Biochemist: The target is the HigA family addiction module antitoxin from Alteromonas, possibly just one domain of it.

Target sequence: MTMTRNKQLPVKHPGHVFRERVLNRKGMTISEAAKKLRIYRQYLKNFTEGKAPITVSLASNIALFTGISVEFWVRLQSTYDVYMNSRYHA

Starting nanobody, numbered sequentially along the chain: QVQLVESGGGLVQTGDSLRLSCAASGRTSDVYAHGWFRQAPGKERELVAAIDVDLGWLYYADFAKGRFTISRDNAKNMLYLRMSSLKPEDTAVYYCAASDGLGTASSAENFNYWGQGTQVTVSS

The two are predicted to dock like this:
Amino acid sequence: MTMTRNKQLPVKHPGHVFRERVLNRKGMTISEAAKKLRIYRQYLKNFTEGKAPITVSLASNIALFTGISVEFWVRLQSTYDVYMNSRYHA
Amino acid sequence: QVQLVESGGGLVQTGDSLRLSCAASGRTSDVYAHGWFRQAPGKERELVAAIDVDLGWLYYADFAKGRFTISRDNAKNMLYLRMSSLKPEDTAVYYCAASDGLGTASSAENFNYWGQGTQVTVSS
């Protein structure tokens, strides 16, 4: 399977995607999600606000909880990091 | 609560091109992924191509790479599949699919709305 990306669309931080597709879709608070993910609430809050990156540990717990693969989250973070680096050096 | 209607199928010759269309209606704002799957007699339904609506990711099966192009008109909620260099092995029922779920756009399990399908038959 081949994957490409429409570069004209904005690049979203993985935390914003998590808020939109997981929290908002499930009607979950940050507190509820932090408990289920077994992480500190403030860390998850920072992640959802785009202030902290995804980690492999967080991606794994999200995958177990939601079925959204670790590869999906890692790809989002990589795409975001490349985009932010290119804007910084442009 | 999403309805999908395919069109554009038919009988064509080896080497021909064909364009499939899919009209989406209903709660389309909840759709995160949209795609085309196909199923030949006696085979499992398989991905042809899919698109993540707002993240911009496009997925193609290996047999589709270089021959098929998926596109979406977000304003009209239309999904298209342009197929070129068609072969008899492309003969199948082609299904439009949509997902409001949390999974990736590349797996059929993650699609929860399906059209009725449109037959594509490629003769030698």

Structural biologist: The structures and binding effects we discuss are all predicted, not measured.

Biochemist: Take the binder changes L55->A/L58->I/T104->W. In CDR2, L55 packs against target K12, R21, F72 and L76, and L58 pairs backbones with target T4. In CDR3, T104 touches target F72. Is this variant worth pursuing?

Structural biologist: Yes, it is predicted to bind far better, and becomes the template. W104 spreads over target M3, E71, F72 and R75. A55 gives up the leucine's packing but retains a backbone hydrogen bond with target R5, while I58 keeps the pairing. Binder D54 gains contacts with target K12 and V17. Burying the large indole plausibly helps, though the three changes share the credit.

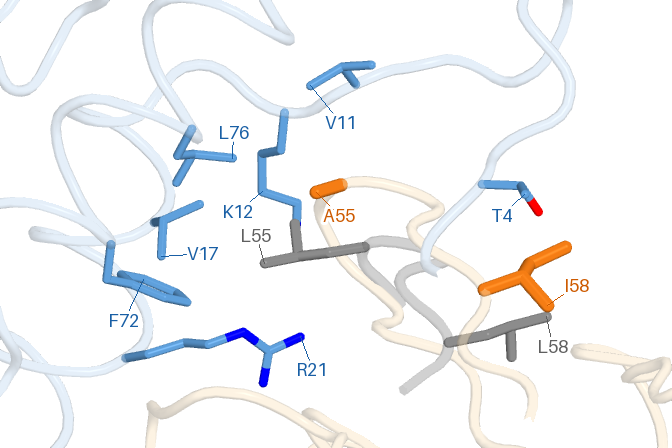
L55->A/L58->I near target T4, K12, R21, F72 and L76, with old side chains gray, new ones orange and target residues blue. Only one of the repeated predictions is pictured each time, with dashes for its possible hydrogen bonds; some don't hold up in repeat predictions, and the text doesn't count them.

Biochemist: In CDR3, D100 has a backbone hydrogen bond with target R25, and W104 covers the patch around target F72. Predict how D100->G/W104->R affects complex formation.

Structural biologist: It is predicted to be strongly disfavoured, with no reliable pose. Arginine would replace a broad aromatic surface with positive charge near target R75, and glycine may loosen the loop.

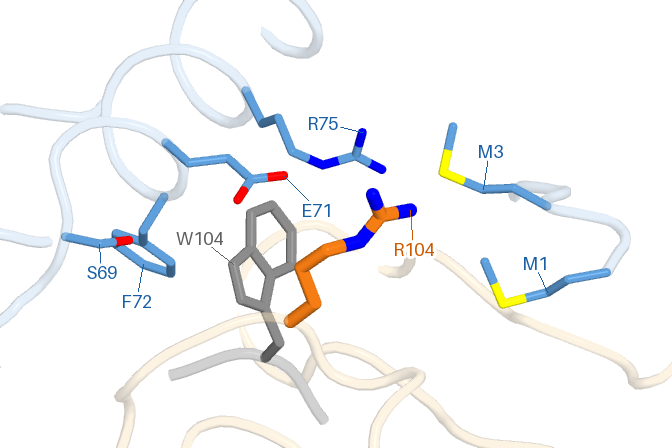
W104->R beside target M3, E71, F72 and R75.

Biochemist: Gain, loss or no change from D100->S/L102->F? D100 bonds to target R25, and L102, also in CDR3, nestles among target V17, I68, F72 and W73.

Structural biologist: A large predicted loss, and the binder finds no convincing placement. Serine removes an acid near R25, and a rigid ring may suit that hydrophobic pocket less well than leucine.

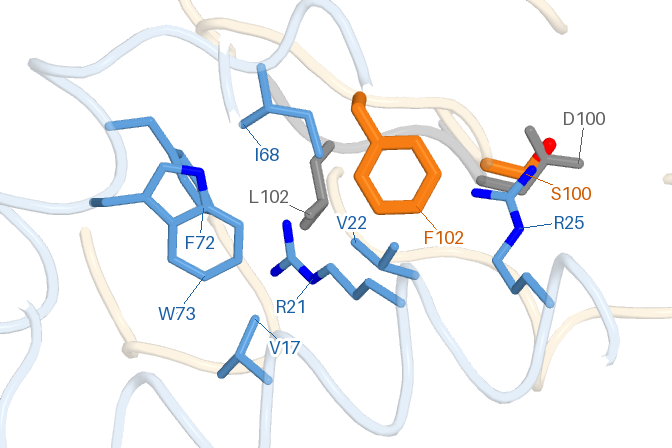
D100->S/L102->F with target V17, R25, I68, F72 and W73.

Biochemist: Does I58->R/D100->N favour or disfavour binding? The old residues make backbone hydrogen bonds with target T4 and R25, respectively.

Structural biologist: It heavily disfavours binding in the prediction, leaving the pose uncertain. Both changes make the binder more positive, which probably suits a surface carrying target R5 and R25 poorly.

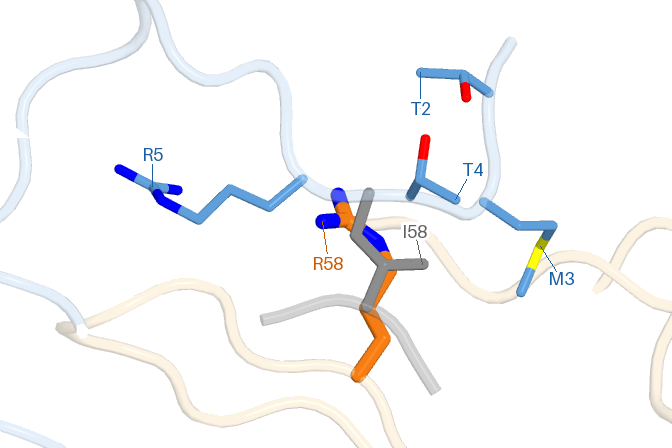
I58->R alongside target T2, M3, T4 and R5.

Biochemist: S29 in CDR1 grazes target R21, and Y59 in CDR2 rests on target M1 and M3. Characterise the outcome of S29->T/Y59->R.

Structural biologist: Severely impaired predicted binding. T29 stays peripheral and R59 still reaches both methionines, but binder W57 loses target F72 and L76 while picking up T4. I suspect the aromatic ring at 59 helps position CDR2.

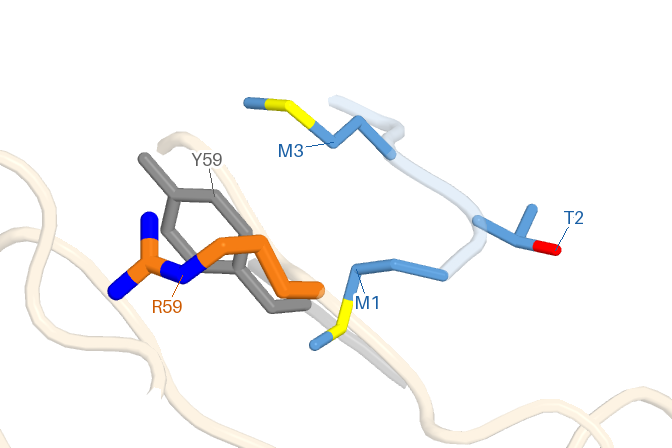
Y59->R next to target M1, T2 and M3.

Biochemist: Does binding rise after V31->A/W57->R? V31 in CDR1 only brushes target R21. W57 in CDR2 packs against target M3, F72, R75, L76 and T79, and hydrogen-bonds to T79.

Structural biologist: No, it is expected to fall sharply, and no dependable pose emerges. Losing the tryptophan is the likelier cause, since arginine would put a charge into a largely nonpolar site beside target R75.

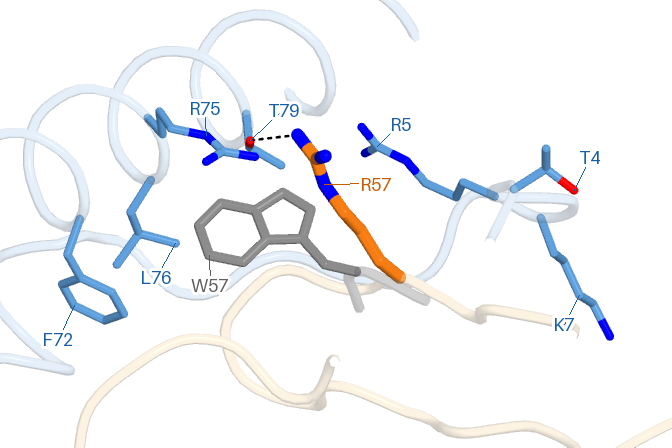
W57->R among target R5, F72, R75, L76 and T79.

Biochemist: Is V31->L/H34->M/W57->I worth pursuing? V31 and W57 sit as before, and H34 in CDR1 has no consistent target contact.

Structural biologist: No, it is predicted to bind far worse, without a settled pose. Isoleucine is hydrophobic but lacks the indole's area and hydrogen-bond donor, so being nonpolar may not be enough at 57.

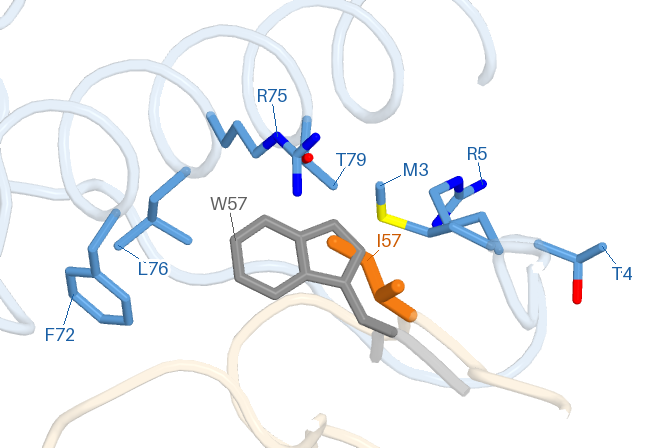
W57->I with target M3, F72, R75, L76 and T79.

Biochemist: V31 lies at the fringe of target R21, and G101 in CDR3 at the fringe of target R25. What do you predict for V31->L/G101->E?

Structural biologist: Complex formation is predicted to be favoured, and this becomes the template. Both new residues remain marginal, and binder D54 loses some packing on R21, so contacts don't explain the gain. Glutamate may offer longer-range attraction to R25.

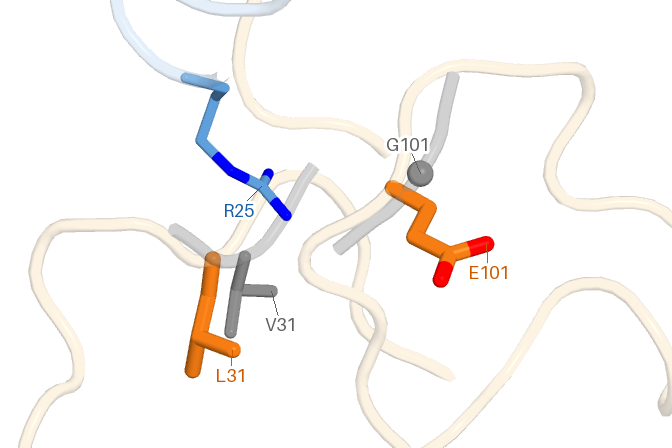
V31->L/G101->E shown with target R25.

Biochemist: Gain, loss or no change from L31->Y/G56->H/L102->Y? L31 skims target R21, G56 in CDR2 lies lightly against target T4, R5, N6 and L9, and L102 packs on target V17, R21, F72 and W73.

Structural biologist: A heavy predicted loss, with no trustworthy pose. Tyrosine would bring a hydroxyl into the pocket around 102, and histidine could crowd the CDR2 turn, but their effects can't be separated.

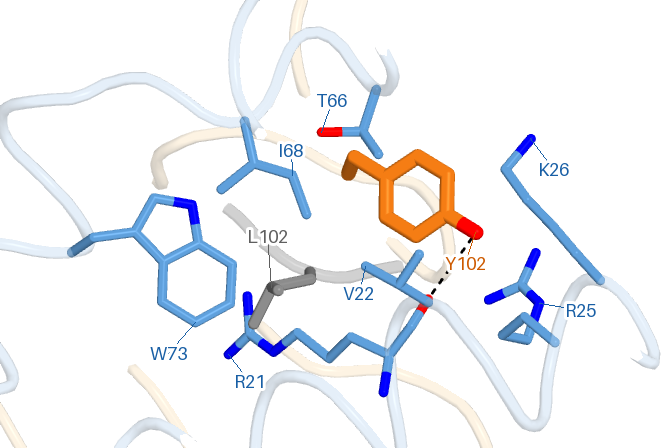
L102->Y near target R21, V22, I68 and W73.

Biochemist: Comment on Y59->E/D100->V/L102->F. Y59 covers target M1 and M3, D100 bonds to target R25, and L102 occupies its pocket.

Structural biologist: It strongly disfavours modelled binding. V100 keeps the backbone bond, and F102 even adds target V22 and I68. But E59 loses steady contact, and framework residues Y60 and D62 lose their hydrogen bonds to target T2 and M1. Releasing the target's N-terminus may outweigh the extra packing.

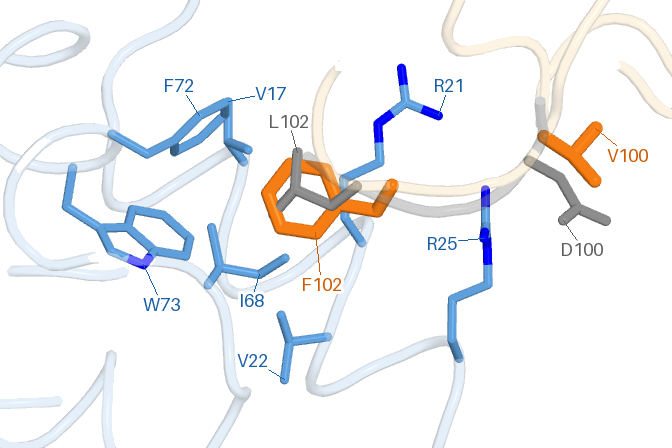
D100->V/L102->F with target V22, R25, I68, F72 and W73.

Biochemist: Y32 in CDR1 packs on target R21, while I51 in CDR2 and G103 in CDR3 just graze target L9 and F72, respectively. How would you characterise Y32->F/I51->S/G103->A?

Structural biologist: Impaired predicted binding. F32 keeps R21 and adds F72, S51 has no steady contact, and A103 stays marginal. Binder W57 loses target F72 and L76, and L102 loses target V17. Despite new contacts elsewhere, these anchors seem less well seated.

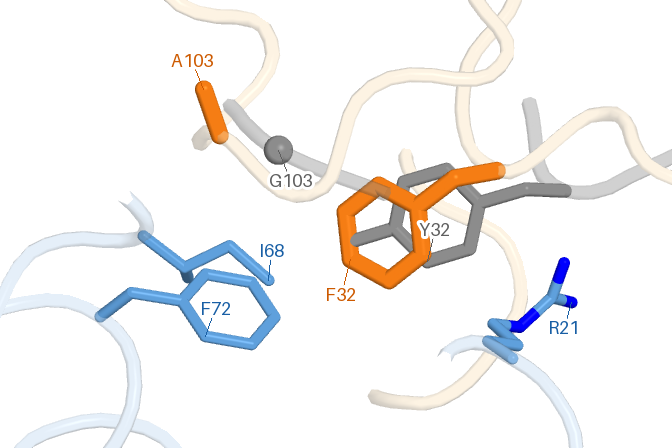
Y32->F/G103->A near target R21, I68 and F72.

Biochemist: D54 in CDR2 forms salt bridges with target K12 and R21, pairs backbones with K12 and touches V17. I58 pairs with target T4 and touches N6. Does binding rise with D54->Q/I58->Y?

Structural biologist: No, it drops steeply in the prediction, and the pose is unresolved. Neutral glutamine cannot make either salt bridge, a plausible cause, although the bulky tyrosine may contribute.

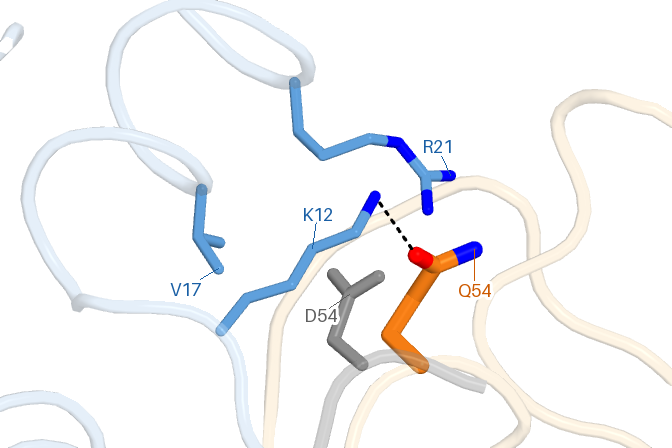
D54->Q beside target K12, V17 and R21.

Biochemist: Is Y32->D/I58->T worth pursuing? Y32 leans on target R21, and I58 lies along target T4 and N6.

Structural biologist: No, predicted binding is much worse. D32 gains a salt bridge with target R25 but stops packing on R21, and T58 keeps only the backbone pairing. Binder L102 and W104 also lose target V17 and M3, respectively. The new charge pair apparently can't repay the lost packing.

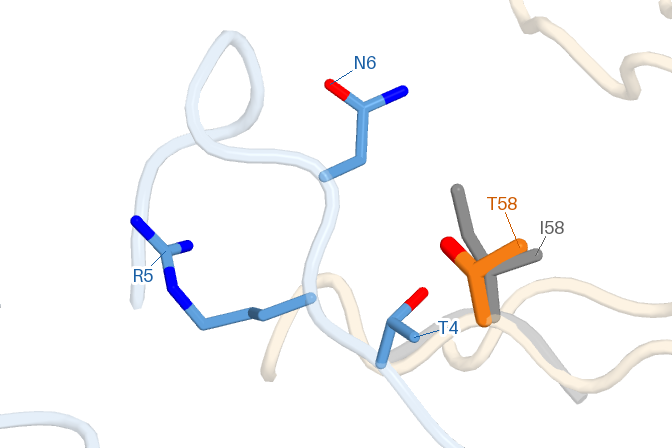
I58->T along target T4, R5 and N6.

Biochemist: Predict the effect of D30->F/L31->R/Y32->L in CDR1. All three old residues meet target R21: D30 by a backbone hydrogen bond, L31 faintly and Y32 by packing.

Structural biologist: Complex formation is predicted to be greatly disfavoured, with no credible pose. The loop loses an acid and gains a base opposite an arginine, so repulsion is a reasonable guess.

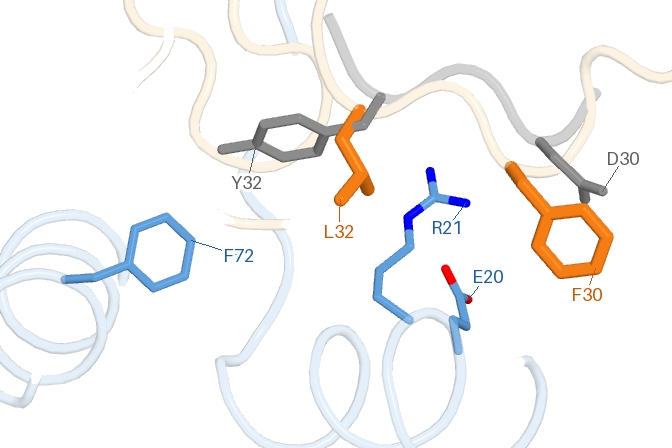
D30->F/Y32->L near target E20, R21 and F72.

Biochemist: Gain, loss or no change from L31->E/W104->V? L31 is at the edge of target R21, and W104 lies across target M3, F72 and R75.

Structural biologist: A large computed loss. E31 makes a backbone hydrogen bond with R21 and binder D100 gains a salt bridge with target R25, but V104 holds no steady contact. Valine is probably too short to span that patch.

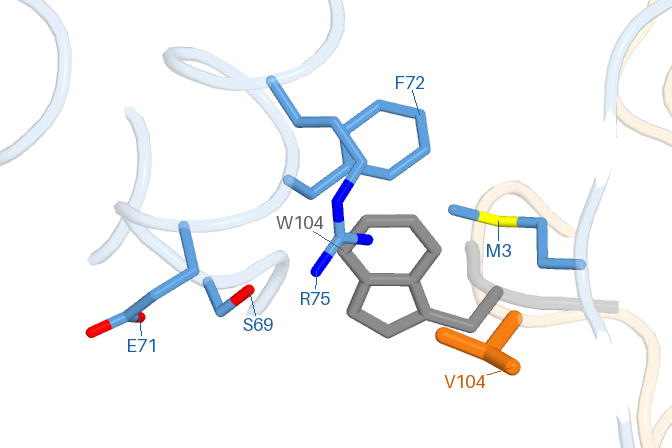
W104->V facing target M3, F72 and R75.

Biochemist: Does D54->Y/I58->L favour binding? D54 bridges target K12 and R21, and I58 runs beside target T4 and N6.

Structural biologist: It is predicted to disfavour binding strongly. Both backbone pairings survive and Y54 packs on target V17 and F72, but the salt bridges go, as does the hydrogen bond from binder W57 to target T79. As with glutamine, the missing charge at 54 looks costly.

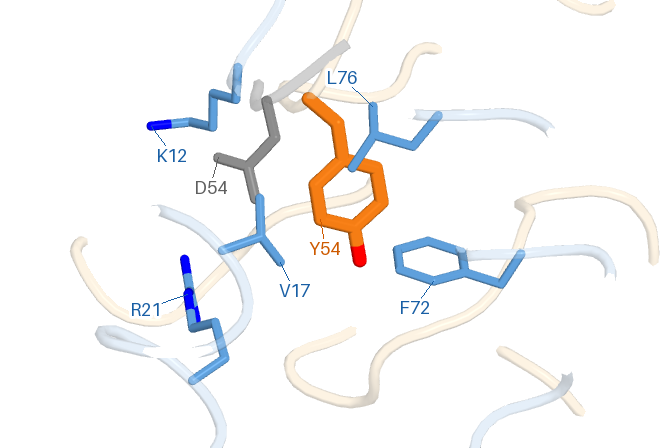
D54->Y among target K12, V17, R21 and F72.

Biochemist: V53 in CDR2 and S106 in CDR3 make only glancing contact with target R21 and M1, respectively. Characterise V53->F/S106->D.

Structural biologist: Improved predicted binding, so this becomes the template. F53 remains peripheral, D106 packs on M1, and binder D100 gains a salt bridge with target R25. Added negative charge may suit this basic surface, though neither change is tested alone.

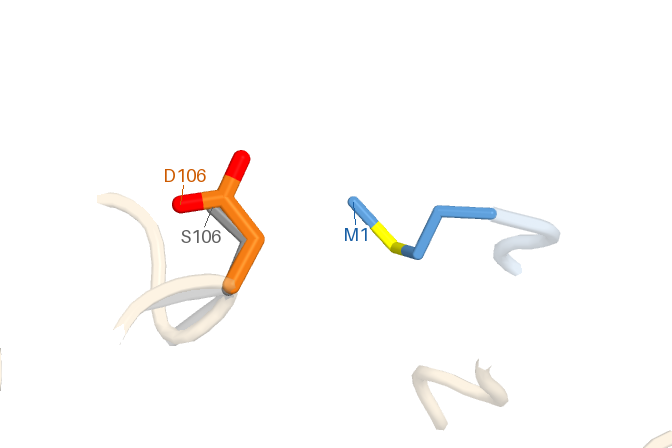
S106->D next to target M1.

Biochemist: Does binding rise after H34->M/W57->I/I58->T? H34 has no stable target contact, W57 fills the site between target M3, F72, R75, L76 and T79, and I58 pairs with target T4 and packs on T4 and R5.

Structural biologist: No, it is computed to fall a long way. M34 stays out of contact, and T58 keeps the pairing and adds a hydrogen bond to target N6. I57 reaches only M3 and T79, which suggests it underfills the site.

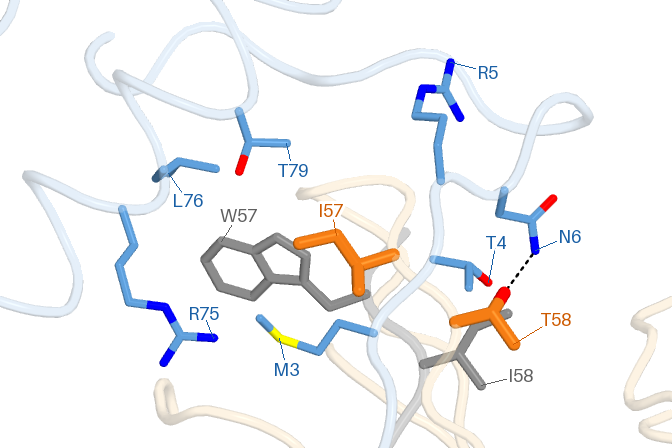
W57->I/I58->T with target M3, T4, N6, R75, L76 and T79.

Biochemist: A55 has a backbone hydrogen bond with target R5, and D100 has both a backbone bond and a salt bridge with target R25. Is A55->S/D100->T worth pursuing?

Structural biologist: No, it is expected to bind far worse. S55 loses the R5 bond, and T100 keeps only its backbone bond. Binder D30 and L31 also lose their hydrogen bonds with target R21. The lost charge may matter, as may a hydroxyl near target V11 and L76.

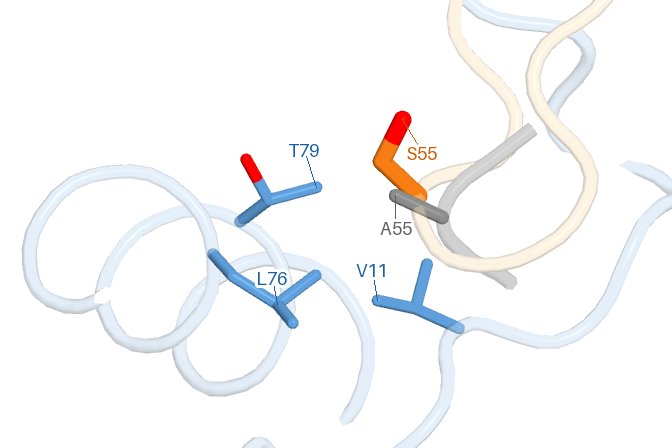
A55->S near target V11, L76 and T79.

Biochemist: Which design comes out best overall?

Structural biologist: The template carrying V31->L/V53->F/L55->A/L58->I/G101->E/T104->W/S106->D. It has a confidently modelled interface and is predicted to bind far better than the start.

Final sequence: QVQLVESGGGLVQTGDSLRLSCAASGRTSDLYAHGWFRQAPGKERELVAAIDFDAGWIYYADFAKGRFTISRDNAKNMLYLRMSSLKPEDTAVYYCAASDELGWADSAENFNYWGQGTQVTVSS

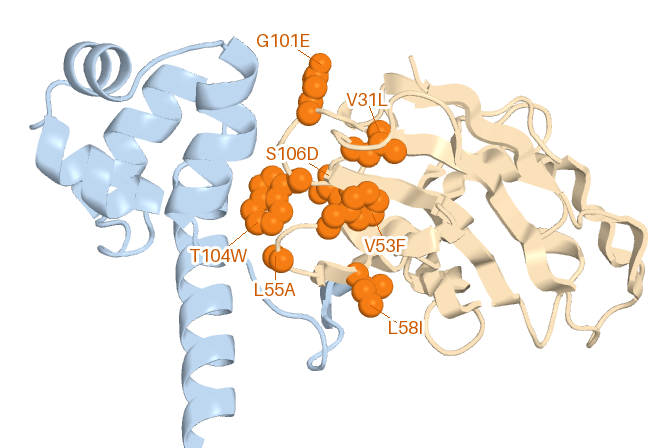
The whole final complex, with the target pale blue, the binder pale orange and side chains that differ from the start as orange spheres.

Biochemist: So what does this target want from a binder?

Structural biologist: The predictions favour three hydrophobic anchors around target F72: tryptophans at binder positions 57 and 104, and leucine at 102. They favour acids facing the basic residues, with binder D54 against target K12 and R21, and D100 against R25. Along the target's N-terminus, binder I58 and Y60 pair backbones with T4 and T2, while Y59 covers M1 and M3. The best design also keeps a small alanine at 55 and a tyrosine at 32 to pack on target R21.

They argue against shrinking either tryptophan, neutralising 54 or 100, placing an aromatic at 102, introducing arginines, or trading packing for a lone polar contact. Every variant combines changes, so these preferences are inferences, firmest where different substitutions point the same way.